An antibody Fv against an archaeal ATP-cone protein

The starting design is an antibody Fv that sits against an ATP-cone domain-containing protein from Archaea, with both its heavy and light chains touching the target. Every structure and binding effect described here comes from a computational model and has not been observed in an experiment.

Target sequence: MVKLEKRGDTFRVEKLEASIVNAGASSETAKKVAGSVVKTVCEGMSTLELRNRVVAELEKADPKAAATYKSYKKSSKKSSKKK

Starting design: VH: DVQLQESGPSLVKPSQTLSLTCSVTGDSITSGDWSWIRKFPGNRLEYMGYVDSDGDATYNPSLKSRISITRDTSKNQYYLDLNSVTTEDTATYYCANDALDYWGQGTLVTVSA VL: DIVLTQSPATLSVTPGNSVSLSCRASQSVVFLLHWYQQKSHESPRLLIKYASTRASGIPSRFSGSGSGTDFTLSINSVETEDFGMYFCQQNYYSPYTFGGGTKLEIK

Modelled complex:
Amino acid sequence: MVKLEKRGDTFRVEKLEASIVNAGASSETAKKVAGSVVKTVCEGMSTLELRNRVVAELEKADPKAAATYKSYKKSSKKSSKKK
Amino acid sequence: DVQLQESGPSLVKPSQTLSLTCSVTGDSITSGDWSWIRKFPGNRLEYMGYVDSDGDATYNPSLKSRISITRDTSKNQYYLDLNSVTTEDTATYYCANDALDYWGQGTLVTVSA
Amino acid sequence: DIVLTQSPATLSVTPGNSVSLSCRASQSVVFLLHWYQQKSHESPRLLIKYASTRASGIPSRFSGSGSGTDFTLSINSVETEDFGMYFCQQNYYSPYTFGGGTKLEIK
Repeated sequence: MVKLEKRGDTFRVEKLEASIVNAGASSETAKKVAGSVVKTVCEGMSTLELRNRVVAELEKADPKAAATYKSYKKSSKKSSKKK
Repeated sequence: DVQLQESGPSLVKPSQTLSLTCSVTGDSITSGDWSWIRKFPGNRLEYMGYVDSDGDATYNPSLKSRISITRDTSKNQYYLDLNSVTTEDTATYYCANDALDYWGQGTLVTVSA
Repeated sequence: DIVLTQSPATLSVTPGNSVSLSCRASQSVVFLLHWYQQKSHESPRLLIKYASTRASGIPSRFSGSGSGTDFTLSINSVETEDFGMYFCQQNYYSPYTFGGGTKLEIK
């Protein structure tokens, strides 16, 4: 498993696809964007860096979905754990 | 070091629910994802699913609605429930961490009338 | 589902010789391909992660190579404790899958 940050969430392609679909992209677009992003994922990559790469790829395919995706608060889980 | 140990019945009747427990020591189950894998007679391995650090589960579609993976963070345990079993579910069941580098010893579950 | 095809199904070798085991994926798994050893009555043991990285405590005679769809596990100078089953596993795309295994046995 590729880990995002030490003791962070495990990167999983299926969860990334689901988040892009939830932002309003088609399933086909979500698979294409996630597939492109997975090739650049590395151990210890921050969730912010991952989000930026997703946005960059999604903006090319579906700018409206990219805007919606940018509005998501990715750090809420980590903020809760630090509390 | 992380240690995992499966427990549960070794014999289950067809149509019943197979229920197993994995007890984890040496790490908190809230710090990662935790898996169930089974090995059929004939050396075929199947990844069944996992429960993530937030308690959400993801399942192999081949098991559809028959499978449930849950946890109890106060006991540092996670569970497998497999409903409506048949003889085809006879296998050795393993619990393992997300990286699949720590495995339990495995427990043979036989489904037989 | 991504099918992992391992060959050969059985490999007979005299200790001291070297062998290579093949795993072929039905579609690219990039580098998210891992190798396991399982001896009789034991749990699987992780040997190689991410195609080519040895897991902690694994002897240097084990090595992995490949990417995309074609992967190889190499064992240099096979020792008697190396006999058993070898499985490849992908976790690139759900459902995660295992290969059918290669049995390494004494010649």

Residues are numbered sequentially along each chain, not by an antibody convention, and the binder's are labelled heavy or light. The heavy chain meets the target's basic residues with aspartates: heavy D33 forms a salt bridge with R12, heavy D52 with K15, and heavy D98 with K3. Heavy Y50 lies against target R12 and hydrogen-bonds to it and to E14.

The light chain contributes mostly tyrosines. In CDR-L2, light Y50 rests on target M1 and V2 and hydrogen-bonds to their backbone. In CDR-L3, light Y92 covers target V38, light Y93 lies along the helix carrying V13 and E17, and light Y96 reaches M1, R12 and E14. Each mutant is made from, and compared with, the best design so far, called the parent.

Light F31N is predicted to render the binder less potent at binding the target. This CDR-L1 phenylalanine only grazes target V41, and with asparagine the complex cannot be placed reliably. So faint a contact explains little, though a small polar amide may be a poor replacement for a ring beside a valine.

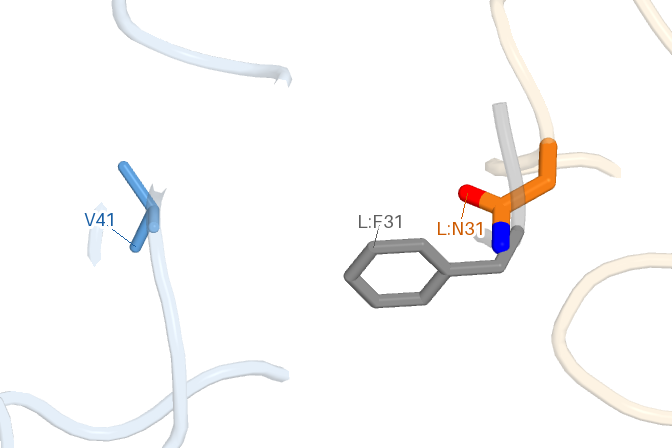
Light F31N beside target V41, with the old side chain in gray, the new one in orange and target residues in blue, as in the other close-ups. In every panel, a dashed line is a polar contact in that particular model; the description keeps to bonds found in a majority of the models.

One would expect the heavy A99M mutant to bind more weakly than the parent. The alanine, in CDR-H3, just brushes target M1, and the methionine version has no dependable binding geometry. Extra hydrophobic surface helps only where there is room for it, and here there may be none.

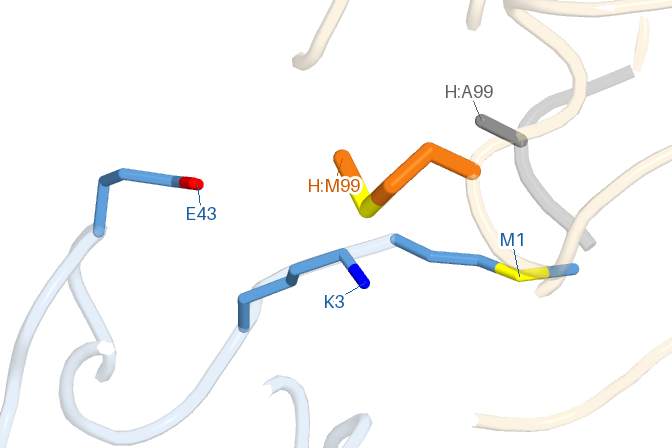
Heavy A99M with target M1, K3 and E43.

With light F31Y+Y50N, the modelled complex strengthens, and this mutant becomes the parent. Light Y31 keeps the ring and adds a hydroxyl, forming hydrogen bonds to the backbone of target V38 and V41. Light N50 gives up the tyrosine's packing on target M1 and V2 but still hydrogen-bonds to the M1 backbone. Meanwhile, light Y93 trades target V13 for K31. Because the substitutions arrive together, neither can be given the credit alone.

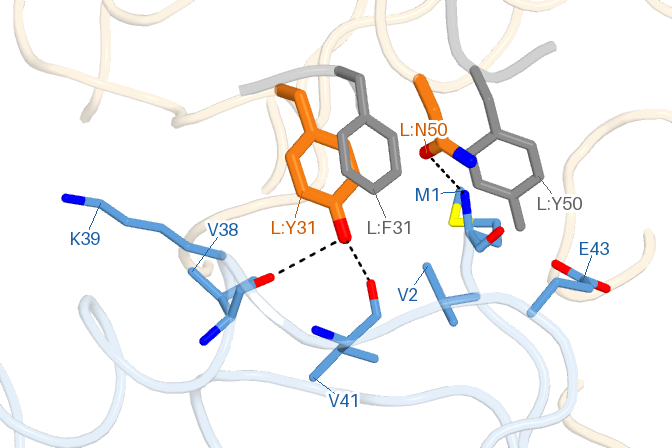
Light F31Y+Y50N with target M1, V2, V38, K39, V41 and E43.

Heavy A99M, made in this new parent, renders the binder much less potent in the prediction. The alanine now sits against target M1, and methionine again leaves the pose uncertain. A loss in both backgrounds suggests a tight spot where a methyl group fits and a long side chain does not.

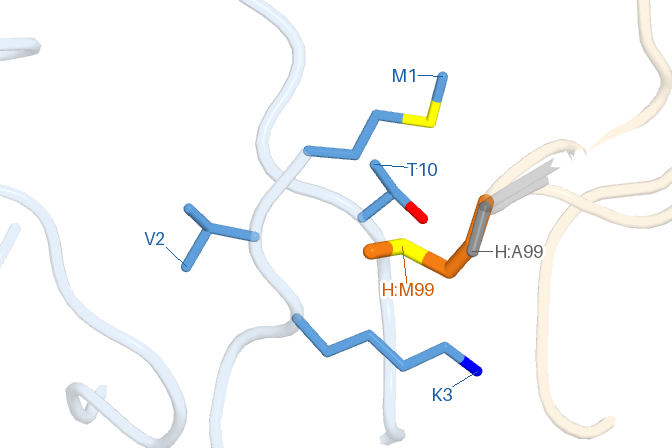
Heavy A99M with target M1, V2, K3 and T10.

The heavy Y50M mutant would be expected to bind far more weakly than the parent. This CDR-H2 tyrosine lies against target R12 and K15 and hydrogen-bonds to E14, whereas the mutant settles into no trustworthy arrangement. Methionine is hydrophobic but flexible, and probably cannot replace the flat face that a ring offers an arginine.

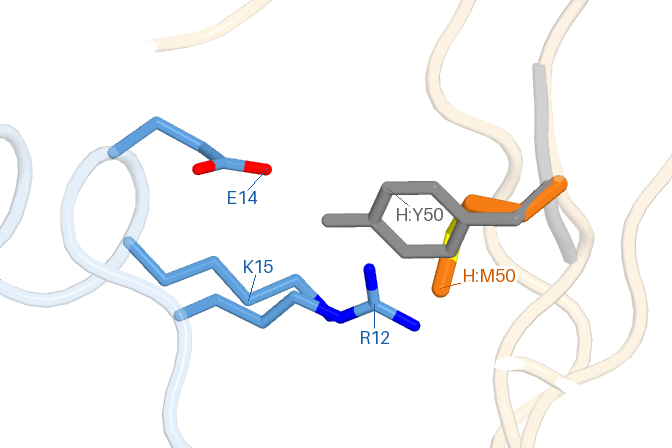
Heavy Y50M laid onto the parent's pose, with target R12, E14 and K15.

After light N91Y, the computed complex holds about as well as before, and the parent is kept. Asparagine and tyrosine both rest on target M1, so the larger CDR-L3 side chain finds no new partner. Elsewhere, heavy D56 gains a salt bridge to target K82, while heavy S53 loses a hydrogen bond to target D9 and light Y93 leaves target K31. These changes may simply offset one another.

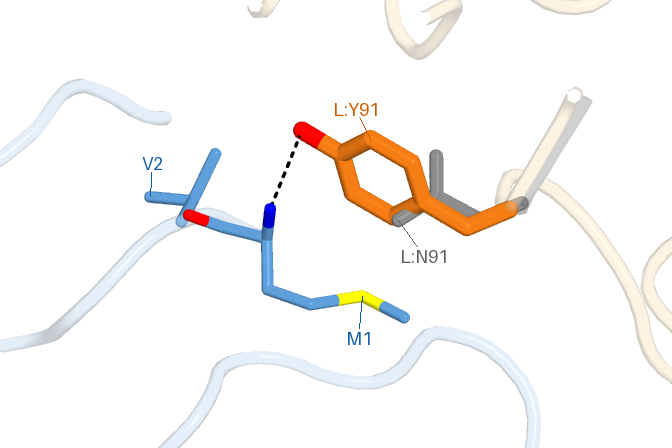
Light N91Y with target M1 and V2.

Light Y31E is predicted to make the binder far less potent. The parent's tyrosine hydrogen-bonds to the backbone of target V38 and V41, and with glutamate no clear pose emerges. As with asparagine earlier, losing the ring is a likely cause, and a charge may also be costly beside these valines.

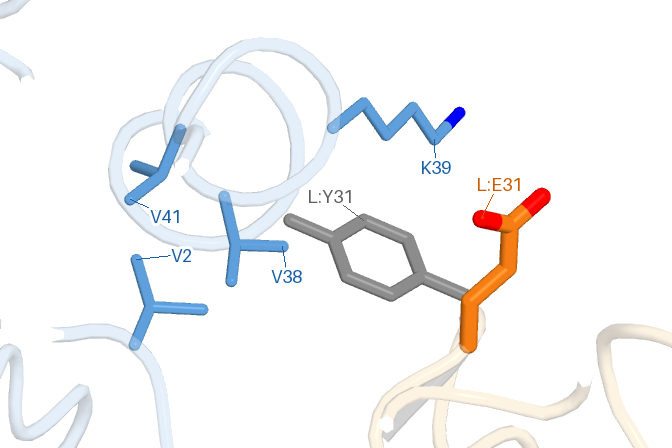
Light Y31E with target V2, V38, K39 and V41.

One would expect heavy T58G to bind much more weakly than its parent. The threonine has no lasting contact with the target, so contacts do not explain why the mutant's placement becomes doubtful. One possibility is that glycine, which frees the backbone, loosens the CDR-H2 strand.

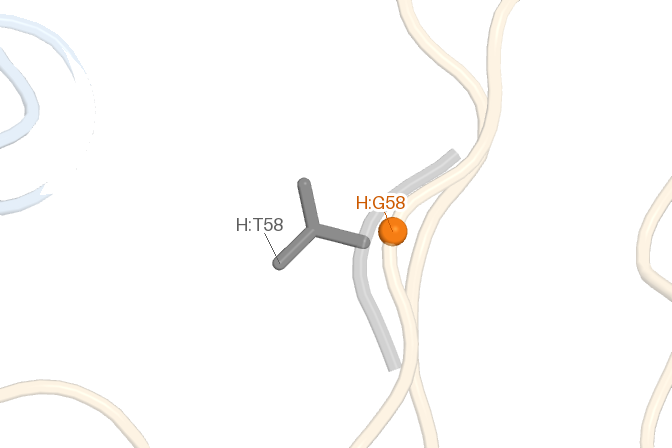
Heavy T58G laid onto the parent's pose, with no target residue near enough to draw.

Owing to heavy D52N, the predicted complex weakens. The CDR-H2 aspartate forms a salt bridge with target K15, and the asparagine mutant cannot be positioned with confidence. Since the amide keeps nearly the same shape while removing the charge, the charge seems to matter in this parent's pose.

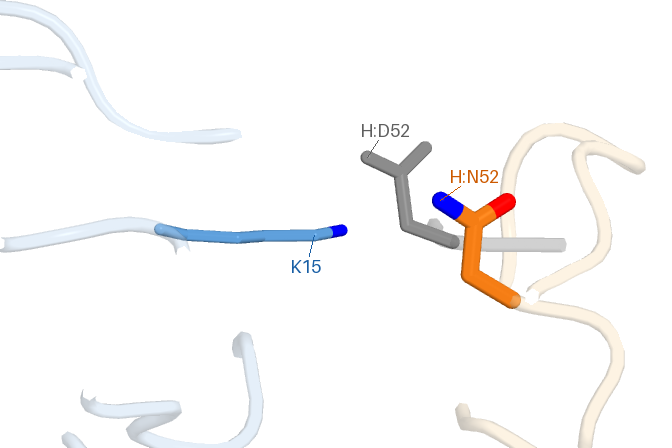
Heavy D52N with target K15.

Heavy D33W leaves the binder much less potent, according to the model. In CDR-H1, the aspartate both lies against target R12 and forms a salt bridge with it, while tryptophan yields no reliable complex. The substitution removes the arginine's counter-charge and adds considerable bulk, and either could be responsible.

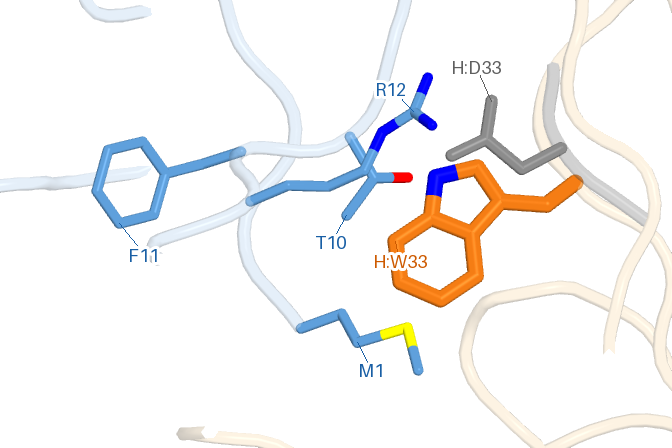
Heavy D33W with target M1, T10, F11 and R12.

The heavy D54R mutant is expected to bind about as tightly as the parent, which stays in place. The CDR-H2 aspartate has no regular partner on the target, and the arginine reaches out to form a salt bridge with target D9. A new ion pair need not pay: if it is exposed, it may do little more than replace interactions with water.

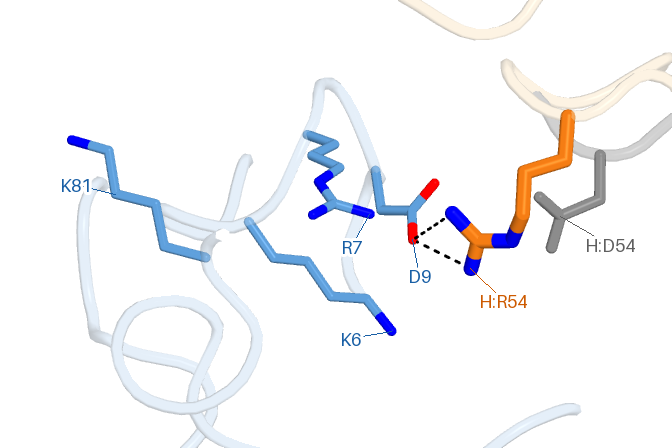
Heavy D54R with target K6, R7, D9 and K81.

With heavy T58G + light Y31N, the modelled complex weakens sharply. Its geometry is unresolved, and the side chain that bonded to the backbone of target V38 and V41 is gone. Heavy T58G is already very damaging alone, so this pair says little about the separate cost of the light-chain asparagine.

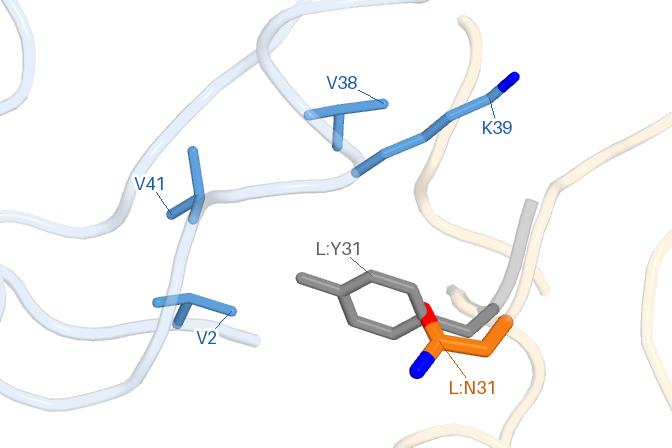
Light Y31N from the double mutant, laid onto the parent's pose, with target V2, V38, K39 and V41.

Light P95N is predicted to render the binder far more potent, and it is carried forward as the parent. Neither proline nor asparagine at this CDR-L3 position holds a contact with the target, but the whole pose shifts. Heavy D98 gains a salt bridge to target R12, heavy D33 gains a hydrogen bond to target T10, and light Y93 returns to target V13. In exchange, heavy D33 stops packing against R12 while keeping its salt bridge, heavy Y50 loses its bond to target E14, and heavy D52 lets go of target K15. Proline restricts the backbone, so replacing it plausibly lets the loop and the binder settle into a better fit.

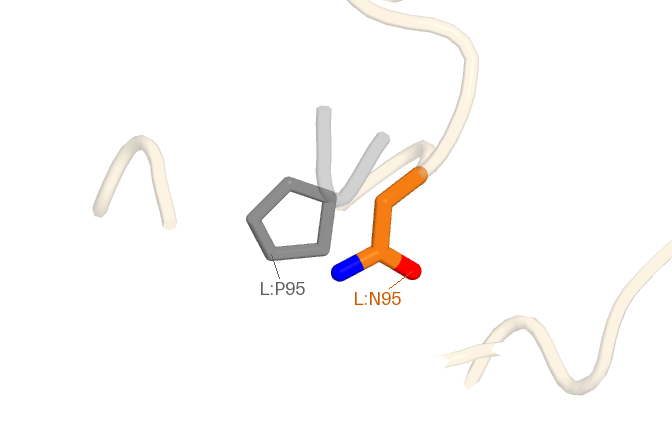
Light P95N, with no target residue near enough to draw.

One would expect heavy S31A + light Y31F to bind about as tightly as this parent, and the pair is not retained. Heavy S31, in CDR-H1, only skims target K3, and alanine makes no steady contact. Light F31 lacks the tyrosine's hydrogen bond to the target V41 backbone but leans on target K39, while heavy S53 picks up a bond to the backbone of target G8. Although the pair clouds the reading, the ring at light 31 appears to matter more than the hydroxyl in this pose.

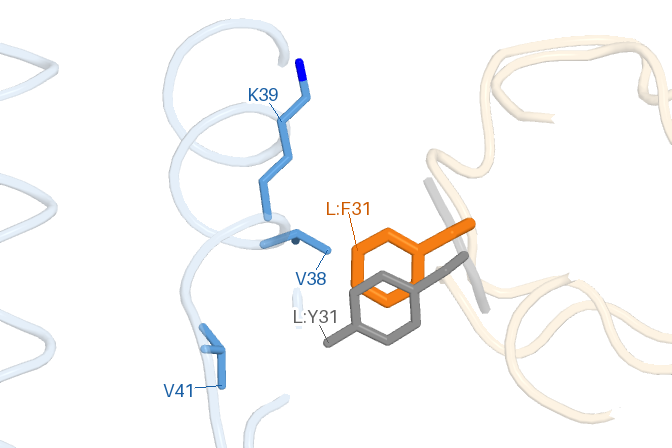
Light Y31F with target V38, K39 and V41.

Following heavy Y50F, the predicted complex stays about as stable as before, so the parent is unchanged. Phenylalanine lies against target R12 just as tyrosine does, and heavy S53 again gains a bond to the target G8 backbone. The hydroxyl seems dispensable here, which fits with its bond to target E14 having already gone in the shift.

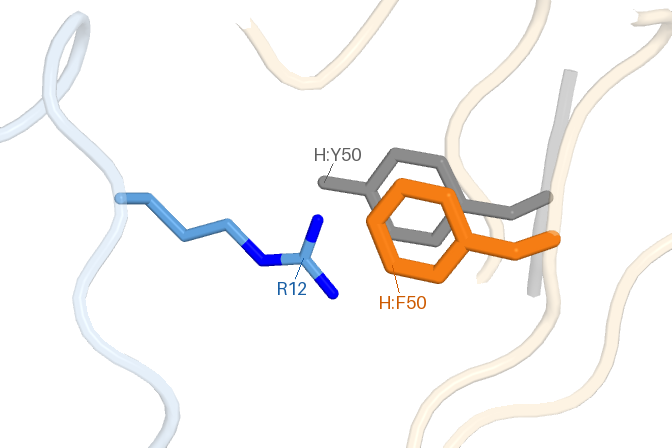
Heavy Y50F with target R12.

Heavy Y50S makes the binder far less potent by the model's estimate. Serine keeps a hydroxyl but has no ring to lay against target R12, and no convincing pose is found. Together with the methionine and phenylalanine mutants, this points to the aromatic face as the useful feature, perhaps through a cation–pi interaction.

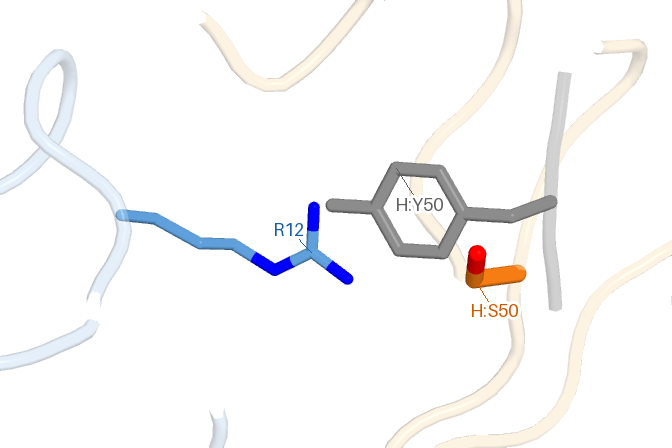
Heavy Y50S with target R12.

The heavy D33Y + light V30T mutant would be expected to bind much more weakly than the parent, and it is set aside. Heavy Y33 rests on target T10, without the aspartate's hydrogen bond to T10 or its salt bridge to R12. In CDR-L1, light T30 keeps the valine's contact with target V38 but not with K39. Target R12 also loses its salt bridge with heavy D98 and its packing with light S94. Disruption around the arginine is a likely cause and echoes heavy D33W, but the threonine's share cannot be separated out.

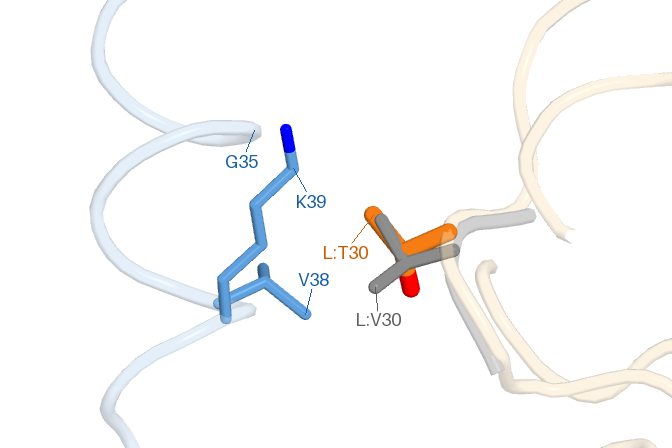
Light V30T with target G35, V38 and K39.

The best design is therefore the one carrying light F31Y+Y50N+P95N, with the heavy chain unchanged. It is predicted to bind far better than the starting design, and its interface is modelled with confidence.

Final design: VH: DVQLQESGPSLVKPSQTLSLTCSVTGDSITSGDWSWIRKFPGNRLEYMGYVDSDGDATYNPSLKSRISITRDTSKNQYYLDLNSVTTEDTATYYCANDALDYWGQGTLVTVSA VL: DIVLTQSPATLSVTPGNSVSLSCRASQSVVYLLHWYQQKSHESPRLLIKNASTRASGIPSRFSGSGSGTDFTLSINSVETEDFGMYFCQQNYYSNYTFGGGTKLEIK

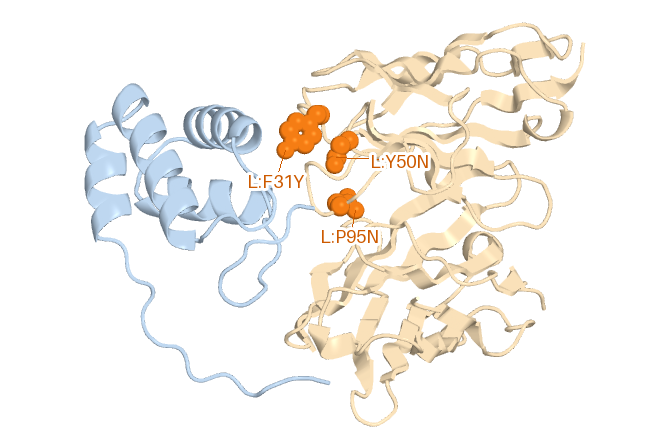
The whole final complex, with the target in pale blue, the binder in pale orange and the side chains that differ from the start as orange spheres.

The predictions favor a binder that surrounds R12, in a loop of the target. That means aspartates at heavy 33 and 98 to pair with its charge, a tyrosine or phenylalanine at heavy 50 to lie against it, and hydrogen bonds from light S94 and Y96. On the target's helices, light Y92 covers V13 and V38, light Y93 lies along V13, E14 and E17, and light V30 meets V38 and K39, though none of these light-chain residues is tested alone. Near target V41, the models prefer an aromatic ring at light 31. They also favor asparagine over proline at light 95, apparently for its effect on the pose.

The substitutions to avoid, on these predictions, are a large aromatic in place of heavy D33, loss of the ring at heavy 50 or light 31, methionine at heavy 99 and glycine at heavy 58. Removing the charge at heavy 52 is unfavorable in the pose where it pairs with target K15, while an extra salt bridge from heavy 54 or a larger side chain at light 91 brings no computed gain.